User: The target is a bacterial cyclic nucleotide-binding domain-containing protein.

Target sequence: MADTVFLKPEEFLMREGEESTNMYYLQSGTLAIYKLKGQAEQQIGTIYAGELVGEMSFLDKKPRSASVKAIQESTLVVVPLEKFQSYLDTQPAWYKALIDTLLDRLRRANTRVKFEI

Starting minibinder sequence: DHDDDYREYYFLRRLIRYLLLLLYYDYMIDEIRRAGGDSEAAREAIARIREKERATFRRMIELIRAYQ

The predicted pose of the binder on its target:
Amino acid sequence: MADTVFLKPEEFLMREGEESTNMYYLQSGTLAIYKLKGQAEQQIGTIYAGELVGEMSFLDKKPRSASVKAIQESTLVVVPLEKFQSYLDTQPAWYKALIDTLLDRLRRANTRVKFEI
Amino acid sequence: DHDDDYREYYFLRRLIRYLLLLLYYDYMIDEIRRAGGDSEAAREAIARIREKERATFRRMIELIRAYQ
């Protein structure tokens, strides 16, 4: 299993619509988030070192909602979603319940605001 | 109303992301110990992650206090 991903500038970490088995931790570098707006890809965000990447697949269990590309040389730690879920399952029951409750509330709030336009 | 819904959405998203990042740091510490045991390199790597963990926890508490 690869622990680390190295990206050169302009290399993609993930593409919109891809199935997901990993999330990542951006150890160094900078990534840009792109989403299709009509026929053009538009940069809609930036990810800085110290942030998680692809964690939405952990939260919503859906294919990648956006593409992610390196702006500069970047190093990421690979975190398989199944391993991360298993690790969460080993936490005290109150912590797991807190996460599950917050995720449920987020999902309901997201439905009301239709944020993913 | 809509302003309260957006405020709740952003708060919950940020809070969950902080909680996941804190869990990730614990996961990484465990992985470093499994791979490197008690080596000096492992201890130094863990110390740096614990420093990030403390900073992240502080930011999460600040988020919670500001929301109320």
């Amino acid at each position: 299993m690869a622990d680390t991903v190295f990206l050169k500038p302009e290399e993609f970490l993930m593409r919109e619509g891809e199935e997901s088995t990993n999330m990542y931790y951006l150890q160094s570098g900078t990534l840009a988030i792109y989403k299709l707006k009509g026929q053009a890809e538009q940069q809609i965000g930036t990810i800085y070192a110290g942030e998680l990447v692809g964690e939405m697949s952990f939260l919503d269990k859906k294919p990648r909602s956006a593409s992610v590309k390196a702006i500069q040389e970047s190093t990421l730690v690979v975190v398989p979603l199944e391993k991360f879920q298993s690790y969460l399952d080993t936490q005290p029951a109150w912590y797991k319940a807190l996460i599950d409750t917050l995720l449920d509330r987020l999902r309901r709030a997201n439905t009301r605001v239709k944020f993913e336009i | 109303d809509h302003d309260d819904d957006y405020r709740e959405y952003y708060f919950l998203r940020r809070l969950i992301r902080y909680l996941l990042l804190l869990l990730y740091y614990d996961y990484m510490i465990d992985e470093i110990r499994r791979a490197g045991g008690d080596s000096e390199a492992a201890r130094e790597a863990i110390a740096r992650i614990r420093e990030k963990e403390r900073a992240t926890f502080r930011r999460m508490i600040e988020l919670i206090r500001a929301y109320q």

Expert: All structures and binding effects here are computed predictions that only experiments could confirm.

User: The first trial makes Leu23→Asp and Tyr24→Phe in the binder. What happens?

Expert: The pair is predicted to bind better and becomes the working design. Both positions lie in the binder's first helix. Asp23 keeps leucine's contacts with target Phe84, Tyr87 and Leu88, loses Gln91, and hydrogen-bonds to target Tyr95, which gives up its bond to the backbone of binder Leu19. Phe24 stays against target Tyr25, Leu52 and Val79 and trades Phe84 for Val77, while binder Tyr27 gains target Val79, Lys83 and Phe84. Shedding a hydroxyl may suit this greasy patch, but this trial alone cannot credit either substitution.

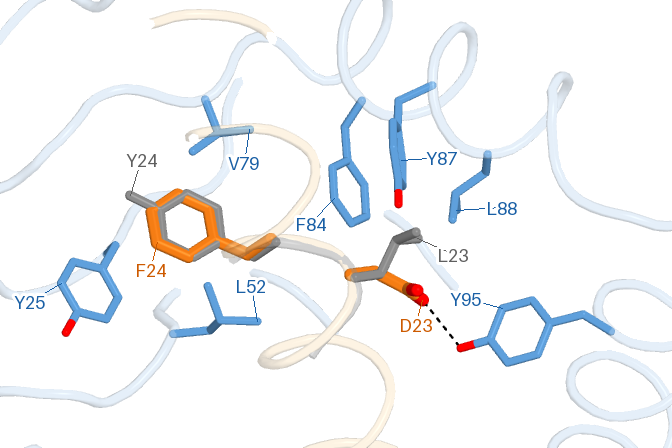
Leu23→Asp and Tyr24→Phe, with old side chains in gray, new ones in orange, and target residues including Tyr25, Phe84 and Tyr95 in blue. These views use one predicted model apiece and draw its polar contacts as dashes; the description keeps to bonds found in a majority of the models.

User: What does Asp26→Glu do?

Expert: Predicted affinity holds about level, so Asp26 stays. The longer glutamate still rests on target Tyr87 but no longer hydrogen-bonds to it, and the bond between binder Tyr25 and target Tyr25 also goes. Neither bond appears to contribute much.

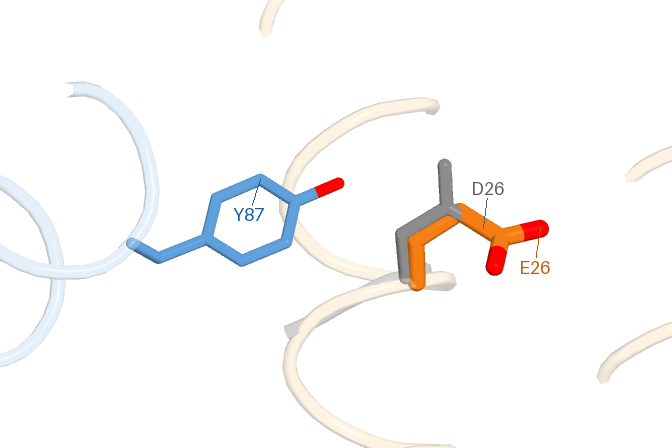
Asp26→Glu beside target Tyr87.

User: How about Tyr9→Phe with Tyr27→Gln?

Expert: Predicted affinity decreases sharply, and neither is kept. Phe9 retains target Leu106, Ala109 and Asn110 and adds Val113. Gln27 keeps only target Tyr87, losing Val79, Lys83 and Phe84, and binder Phe24 and Met28 both leave target Val77. A new salt bridge from binder Glu31 to target Lys83 does not make up the difference. Losing the broad ring at position 27 is a plausible cause, though the substitutions are not separated.

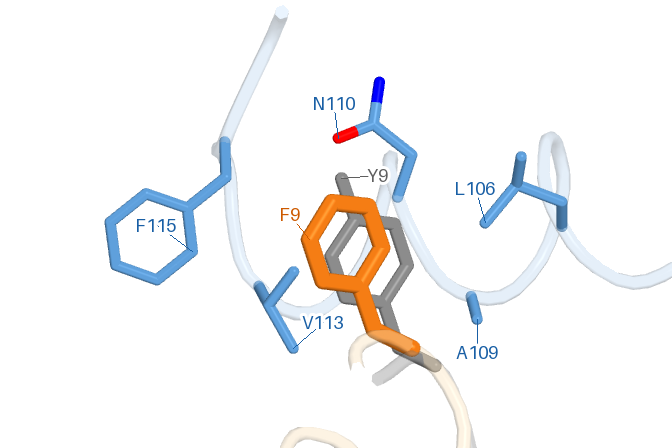
Tyr9→Phe with target Leu106, Ala109, Asn110 and Val113.

User: And Glu8→Gln with Leu15→Lys?

Expert: This variant is predicted to bind far worse and is dropped. In the working design, Glu8 forms salt bridges with target Arg105 and Arg112, and Leu15 lies against target Leu102. The variant cannot be placed reliably on the target, so its contacts are unknown. Neutralizing the acid, putting a charge on a nonpolar contact, or both could be responsible.

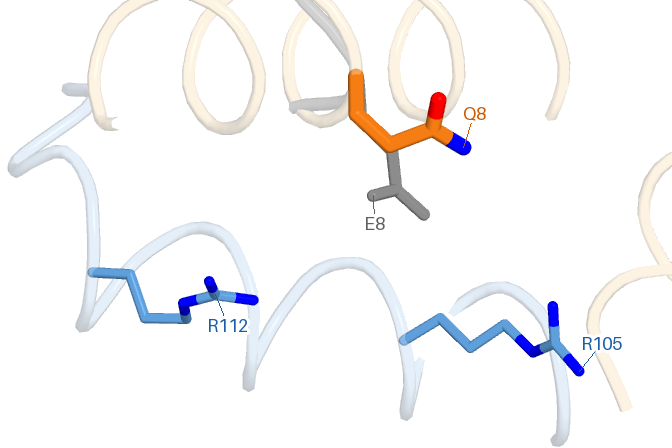
Glu8→Gln with target Arg105 and Arg112.

User: What comes of Leu19→Pro?

Expert: There is a large decrease in predicted affinity, so Leu19 remains. Proline still touches target Ile99, and the loss of binder Ile16's contact with target Leu106 seems too small to explain the result. Proline lacks the backbone hydrogen that helical bonding needs, so it probably disturbs the helix carrying the interface.

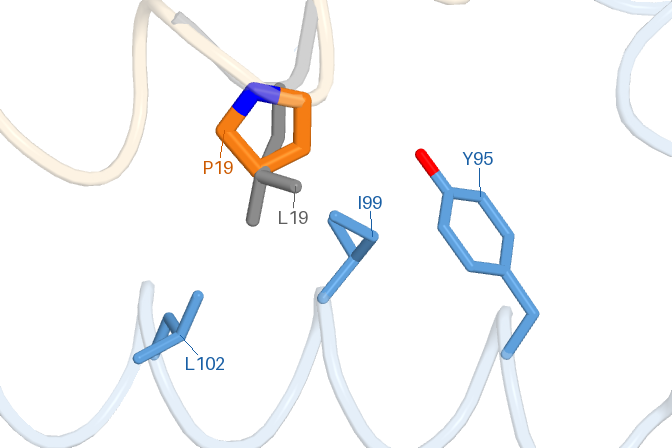
Leu19→Pro near target Tyr95, Ile99 and Leu102.

User: How does Leu21→Glu fare?

Expert: It is predicted to bind worse and is set aside. Leucine touches target Tyr25 and Leu52, whereas glutamate keeps only Leu52. Farther away, binder Glu8 loses its salt bridge to target Arg105. A carboxylate is costly to strip of water, which likely makes it a poor cover for this patch.

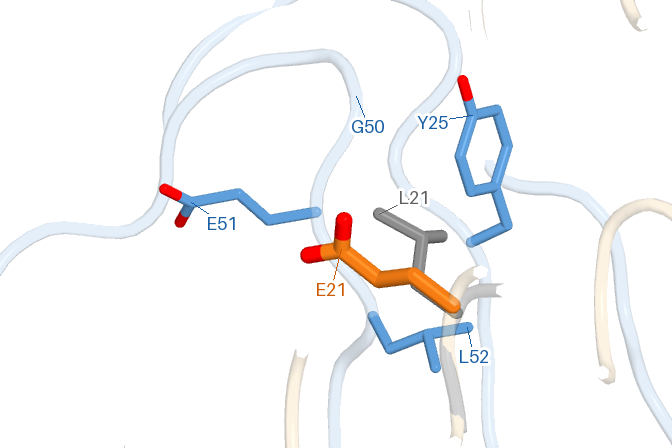
Leu21→Glu with target Tyr25, Gly50, Glu51 and Leu52.

User: What about Leu15→Arg?

Expert: Predicted affinity decreases steeply, and Leu15 stays. Leucine meets target Leu102, but the arginine variant yields no trustworthy arrangement to inspect. Together with the earlier lysine variant, this suggests that positive charge is unwelcome here, perhaps because it spoils a hydrophobic contact on a target helix already bearing arginines.

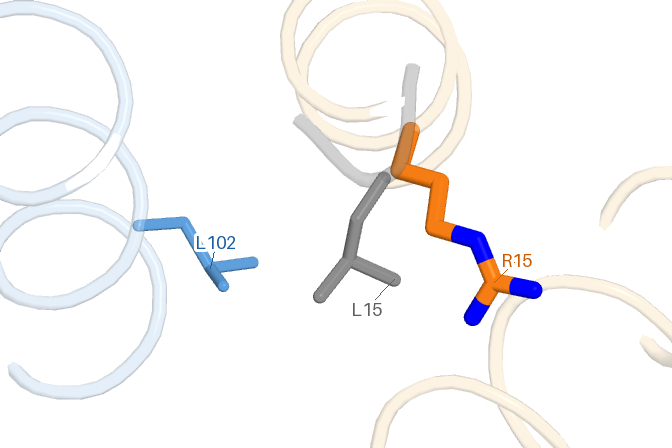
Leu15→Arg beside target Leu102.

User: What if Asp23→Leu restores the starting residue?

Expert: Predicted binding is about the same, and the working design keeps Asp23. Leucine contacts the same target residues plus Gln91, and target Tyr95 hydrogen-bonds to the backbone of binder Leu19 in place of the aspartate. Since this variant differs from the start only by Tyr24→Phe, that substitution probably accounts for the first trial's gain.

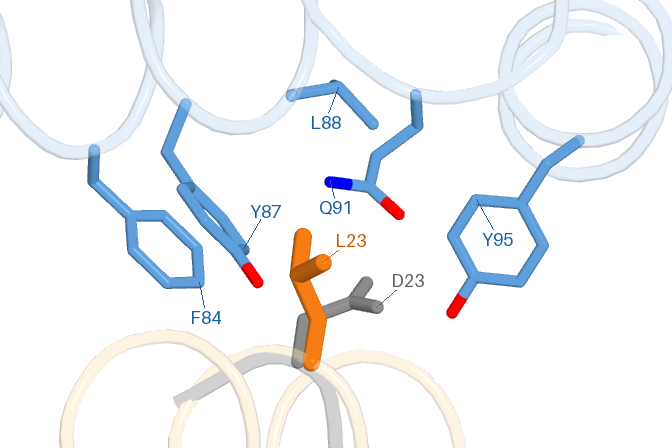
Asp23→Leu among target Phe84, Tyr87, Leu88, Gln91 and Tyr95.

User: What does Glu31→Phe bring?

Expert: It leaves predicted affinity essentially unchanged and is not adopted. Glutamate only grazes target Met1 and Lys83, while phenylalanine settles against Met1 and Ala2. However, binder Met28 loses target Ala2 and Val77, so the ring may simply exchange one set of contacts for another.

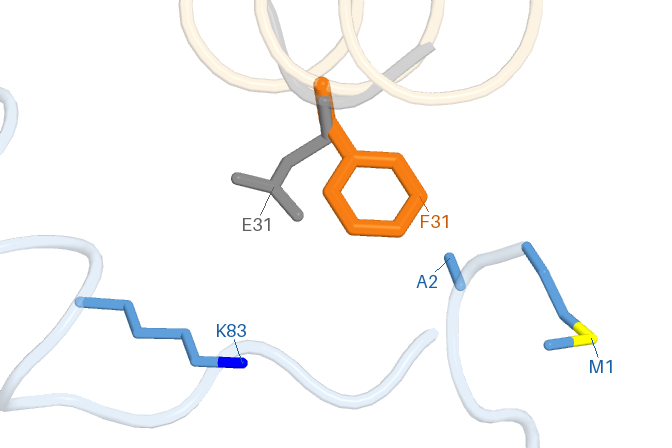
Glu31→Phe with target Met1, Ala2 and Lys83.

User: And His2→Ser?

Expert: The design is predicted to bind about as well, so His2 stays. Histidine lies against target Glu116 and hydrogen-bonds to it, while the shorter serine hardly reaches it. This contact with the target's terminal loop seems to be worth little, perhaps because water competes for it.

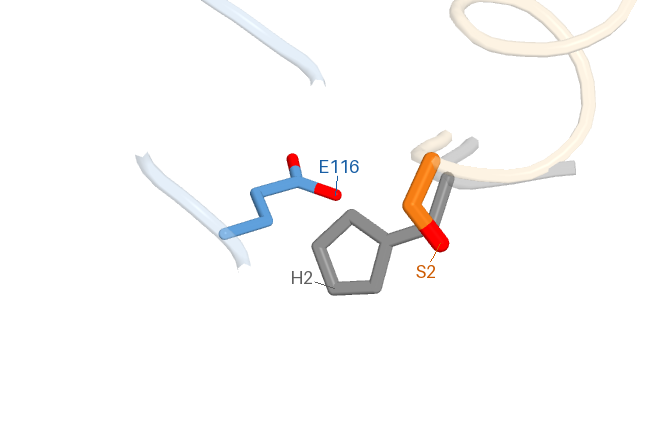
His2→Ser beside target Glu116.

User: What happens with Tyr9→Ile?

Expert: Predicted affinity increases, and Ile9 joins the working design. It keeps tyrosine's contacts with target Leu106, Ala109 and Asn110 and adds Val113. Binder His2 and Asp5 also gain target Val113, and binder Arg13 gains target Leu106. A compact hydrophobic side chain may let the two helices fit more closely. The hydroxyl seems dispensable, which casts more suspicion on Tyr27→Gln in the earlier pair.

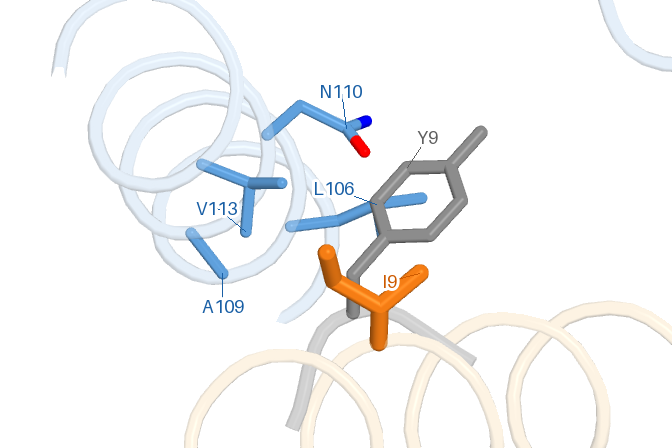
Tyr9→Ile against target Leu106, Ala109, Asn110 and Val113.

User: How do Asp1→Ser and Ile49→Asn fare together?

Expert: They are predicted to bind far worse and are discarded. Neither Asp1, at the binder's tip, nor Ile49, in its second helix, consistently touches the target, and the variant has no dependable bound structure, so contacts offer no explanation. One possibility is that polar asparagine disrupts hydrophobic packing within the binder.

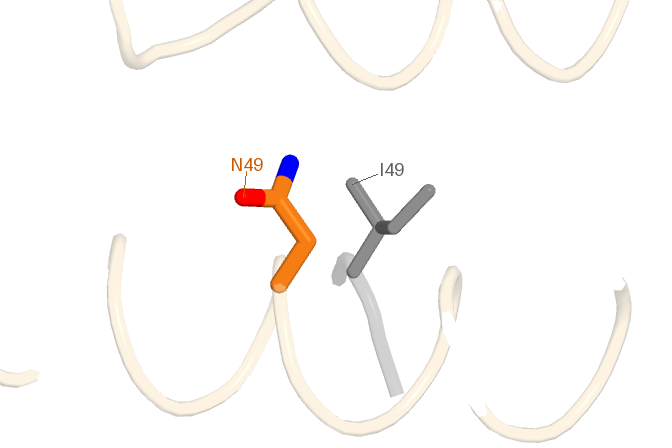
Ile49→Asn, with no target residue close enough to be drawn.

User: What about His2→Gln with Ile16→Phe?

Expert: Predicted affinity decreases, so both are left out. Gln2 trades a hydrogen bond to the backbone of target Glu116 for bonds to the backbones of Arg112 and Lys114. Phe16 keeps target Leu102 and Leu103 and adds Leu59, Ile99 and Leu106, but binder Leu19 loses target Ile99, and the bond between the two chains' Tyr25 residues disappears. The larger ring may crowd its neighbors despite touching more of the target, though neither substitution is tested alone.

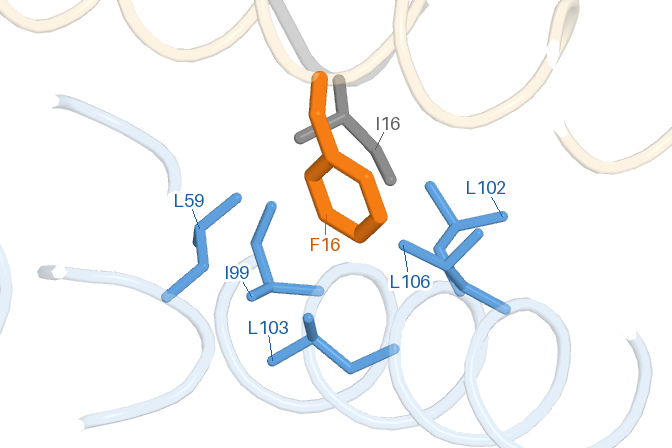
Ile16→Phe among target Leu59, Ile99, Leu102, Leu103 and Leu106.

User: What is the effect of Asp26→Gly?

Expert: Predicted affinity barely moves, and Asp26 is retained. Glycine gives up most of the contact with target Tyr87 and the bond between the Tyr25 residues is lost, while binder Leu20 gains target Phe84. As with glutamate, the side chain here appears to matter little.

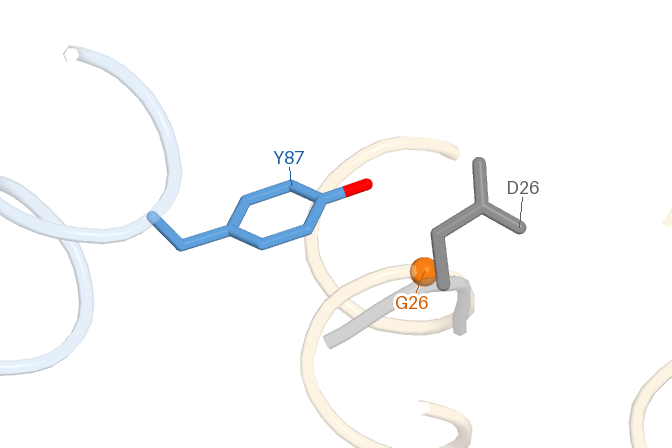
Asp26→Gly beside target Tyr87.

User: How does Asp23→Leu behave with Ile9 in place?

Expert: Predicted binding is again comparable, so Asp23 stays. Leucine adds target Gln91, and binder Leu19 takes over the hydrogen bond to target Tyr95 through its backbone while shifting from target Ile99 to Leu98. Tyr95 finds a partner either way, which may explain why such different residues are interchangeable.

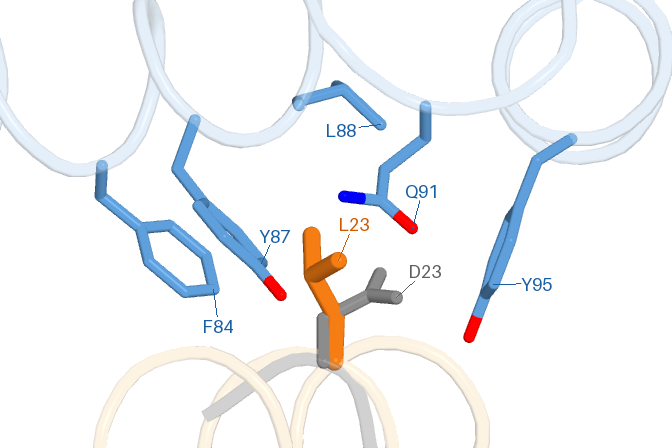
Asp23→Leu with target Phe84, Tyr87, Leu88, Gln91 and Tyr95.

User: And Asp23→Leu combined with Asp30→His?

Expert: The pair makes no appreciable difference to predicted affinity and is not carried forward. Leu23 makes the same contacts as before, and His30 leans on target Tyr87, which Asp30 only brushes. Covering more of that ring seems to add little.

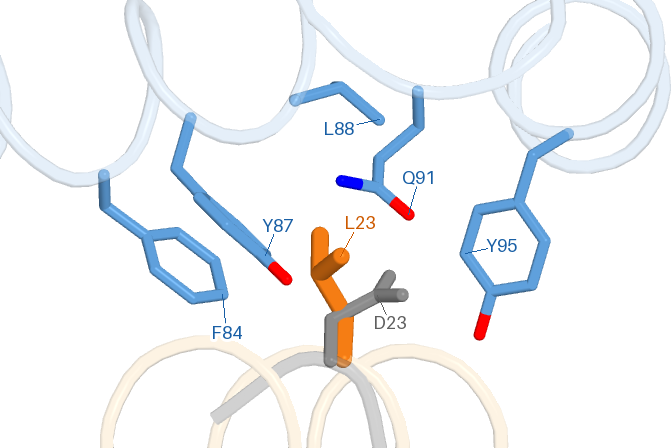
Asp23→Leu near target Phe84, Tyr87, Leu88, Gln91 and Tyr95.

User: What about Asp1→Ser with Asp26→Gly?

Expert: This variant is predicted to bind much like the working design, which stands. Ser1, like aspartate, has no lasting target contact, and Gly26 again nearly loses target Tyr87. Since Ser1 is tolerated here, Ile49→Asn is the likelier cause of the steep decline when those two are paired.

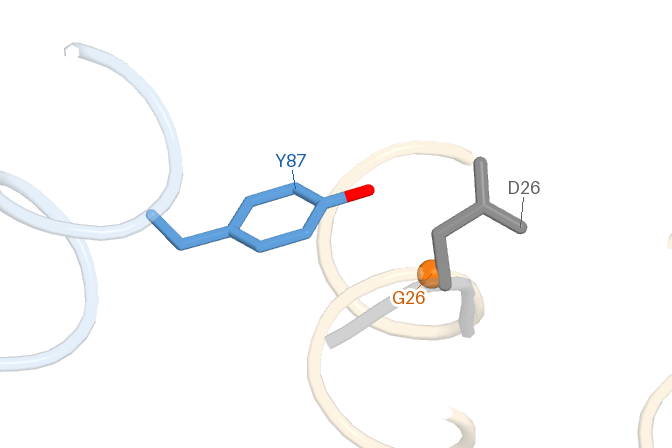
Asp26→Gly near target Tyr87.

User: Which design comes out best, and what does this target want from a binder?

Expert: The best design carries Tyr9→Ile, Leu23→Asp and Tyr24→Phe. It is predicted to bind better than the start, with a confidently modelled interface.

Final sequence: DHDDDYREIYFLRRLIRYLLLLDFYDYMIDEIRRAGGDSEAAREAIARIREKERATFRRMIELIRAYQ

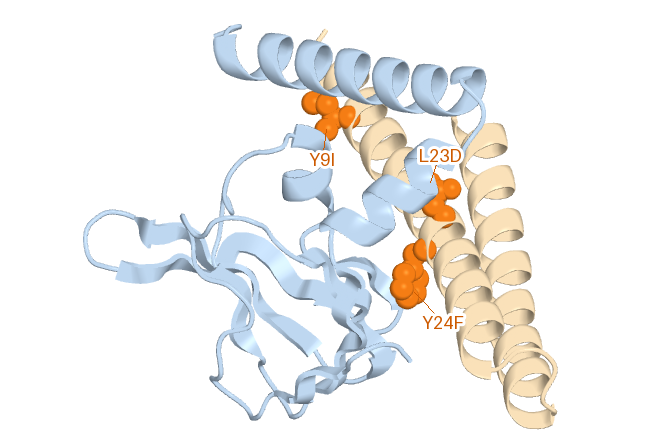
The final complex, with the target pale blue, the binder pale orange, and side chains that differ from the start as orange spheres.

The predictions favor an unbroken first helix with a closely fitting hydrophobic face. Aliphatic binder residues at 9, 12, 15, 16 and 19 follow the target helix from Ile99 to Val113, with isoleucine preferred over tyrosine at 9. Binder Leu20 meets target Leu59, while Leu21, Phe24 and Tyr27 cover the target's Tyr25, Leu52, Val79 and Phe84 region. Phenylalanine appears preferable to tyrosine at 24, and the ring at 27 is probably worth keeping. Complementary charges flank this face: binder Asp5 and Glu8 pair with target arginines, and binder Arg17 with target Glu51 and Glu55, although no trial isolates their value.

Binder positions 1, 2, 23, 26, 30 and 31 accept at least some changes without predicted gain. The predictions argue against positive charge at 15, an acid at 21 and proline at 19, and less directly against extra bulk at 16 and a polar residue at 49, where the binder's own fold may be at stake.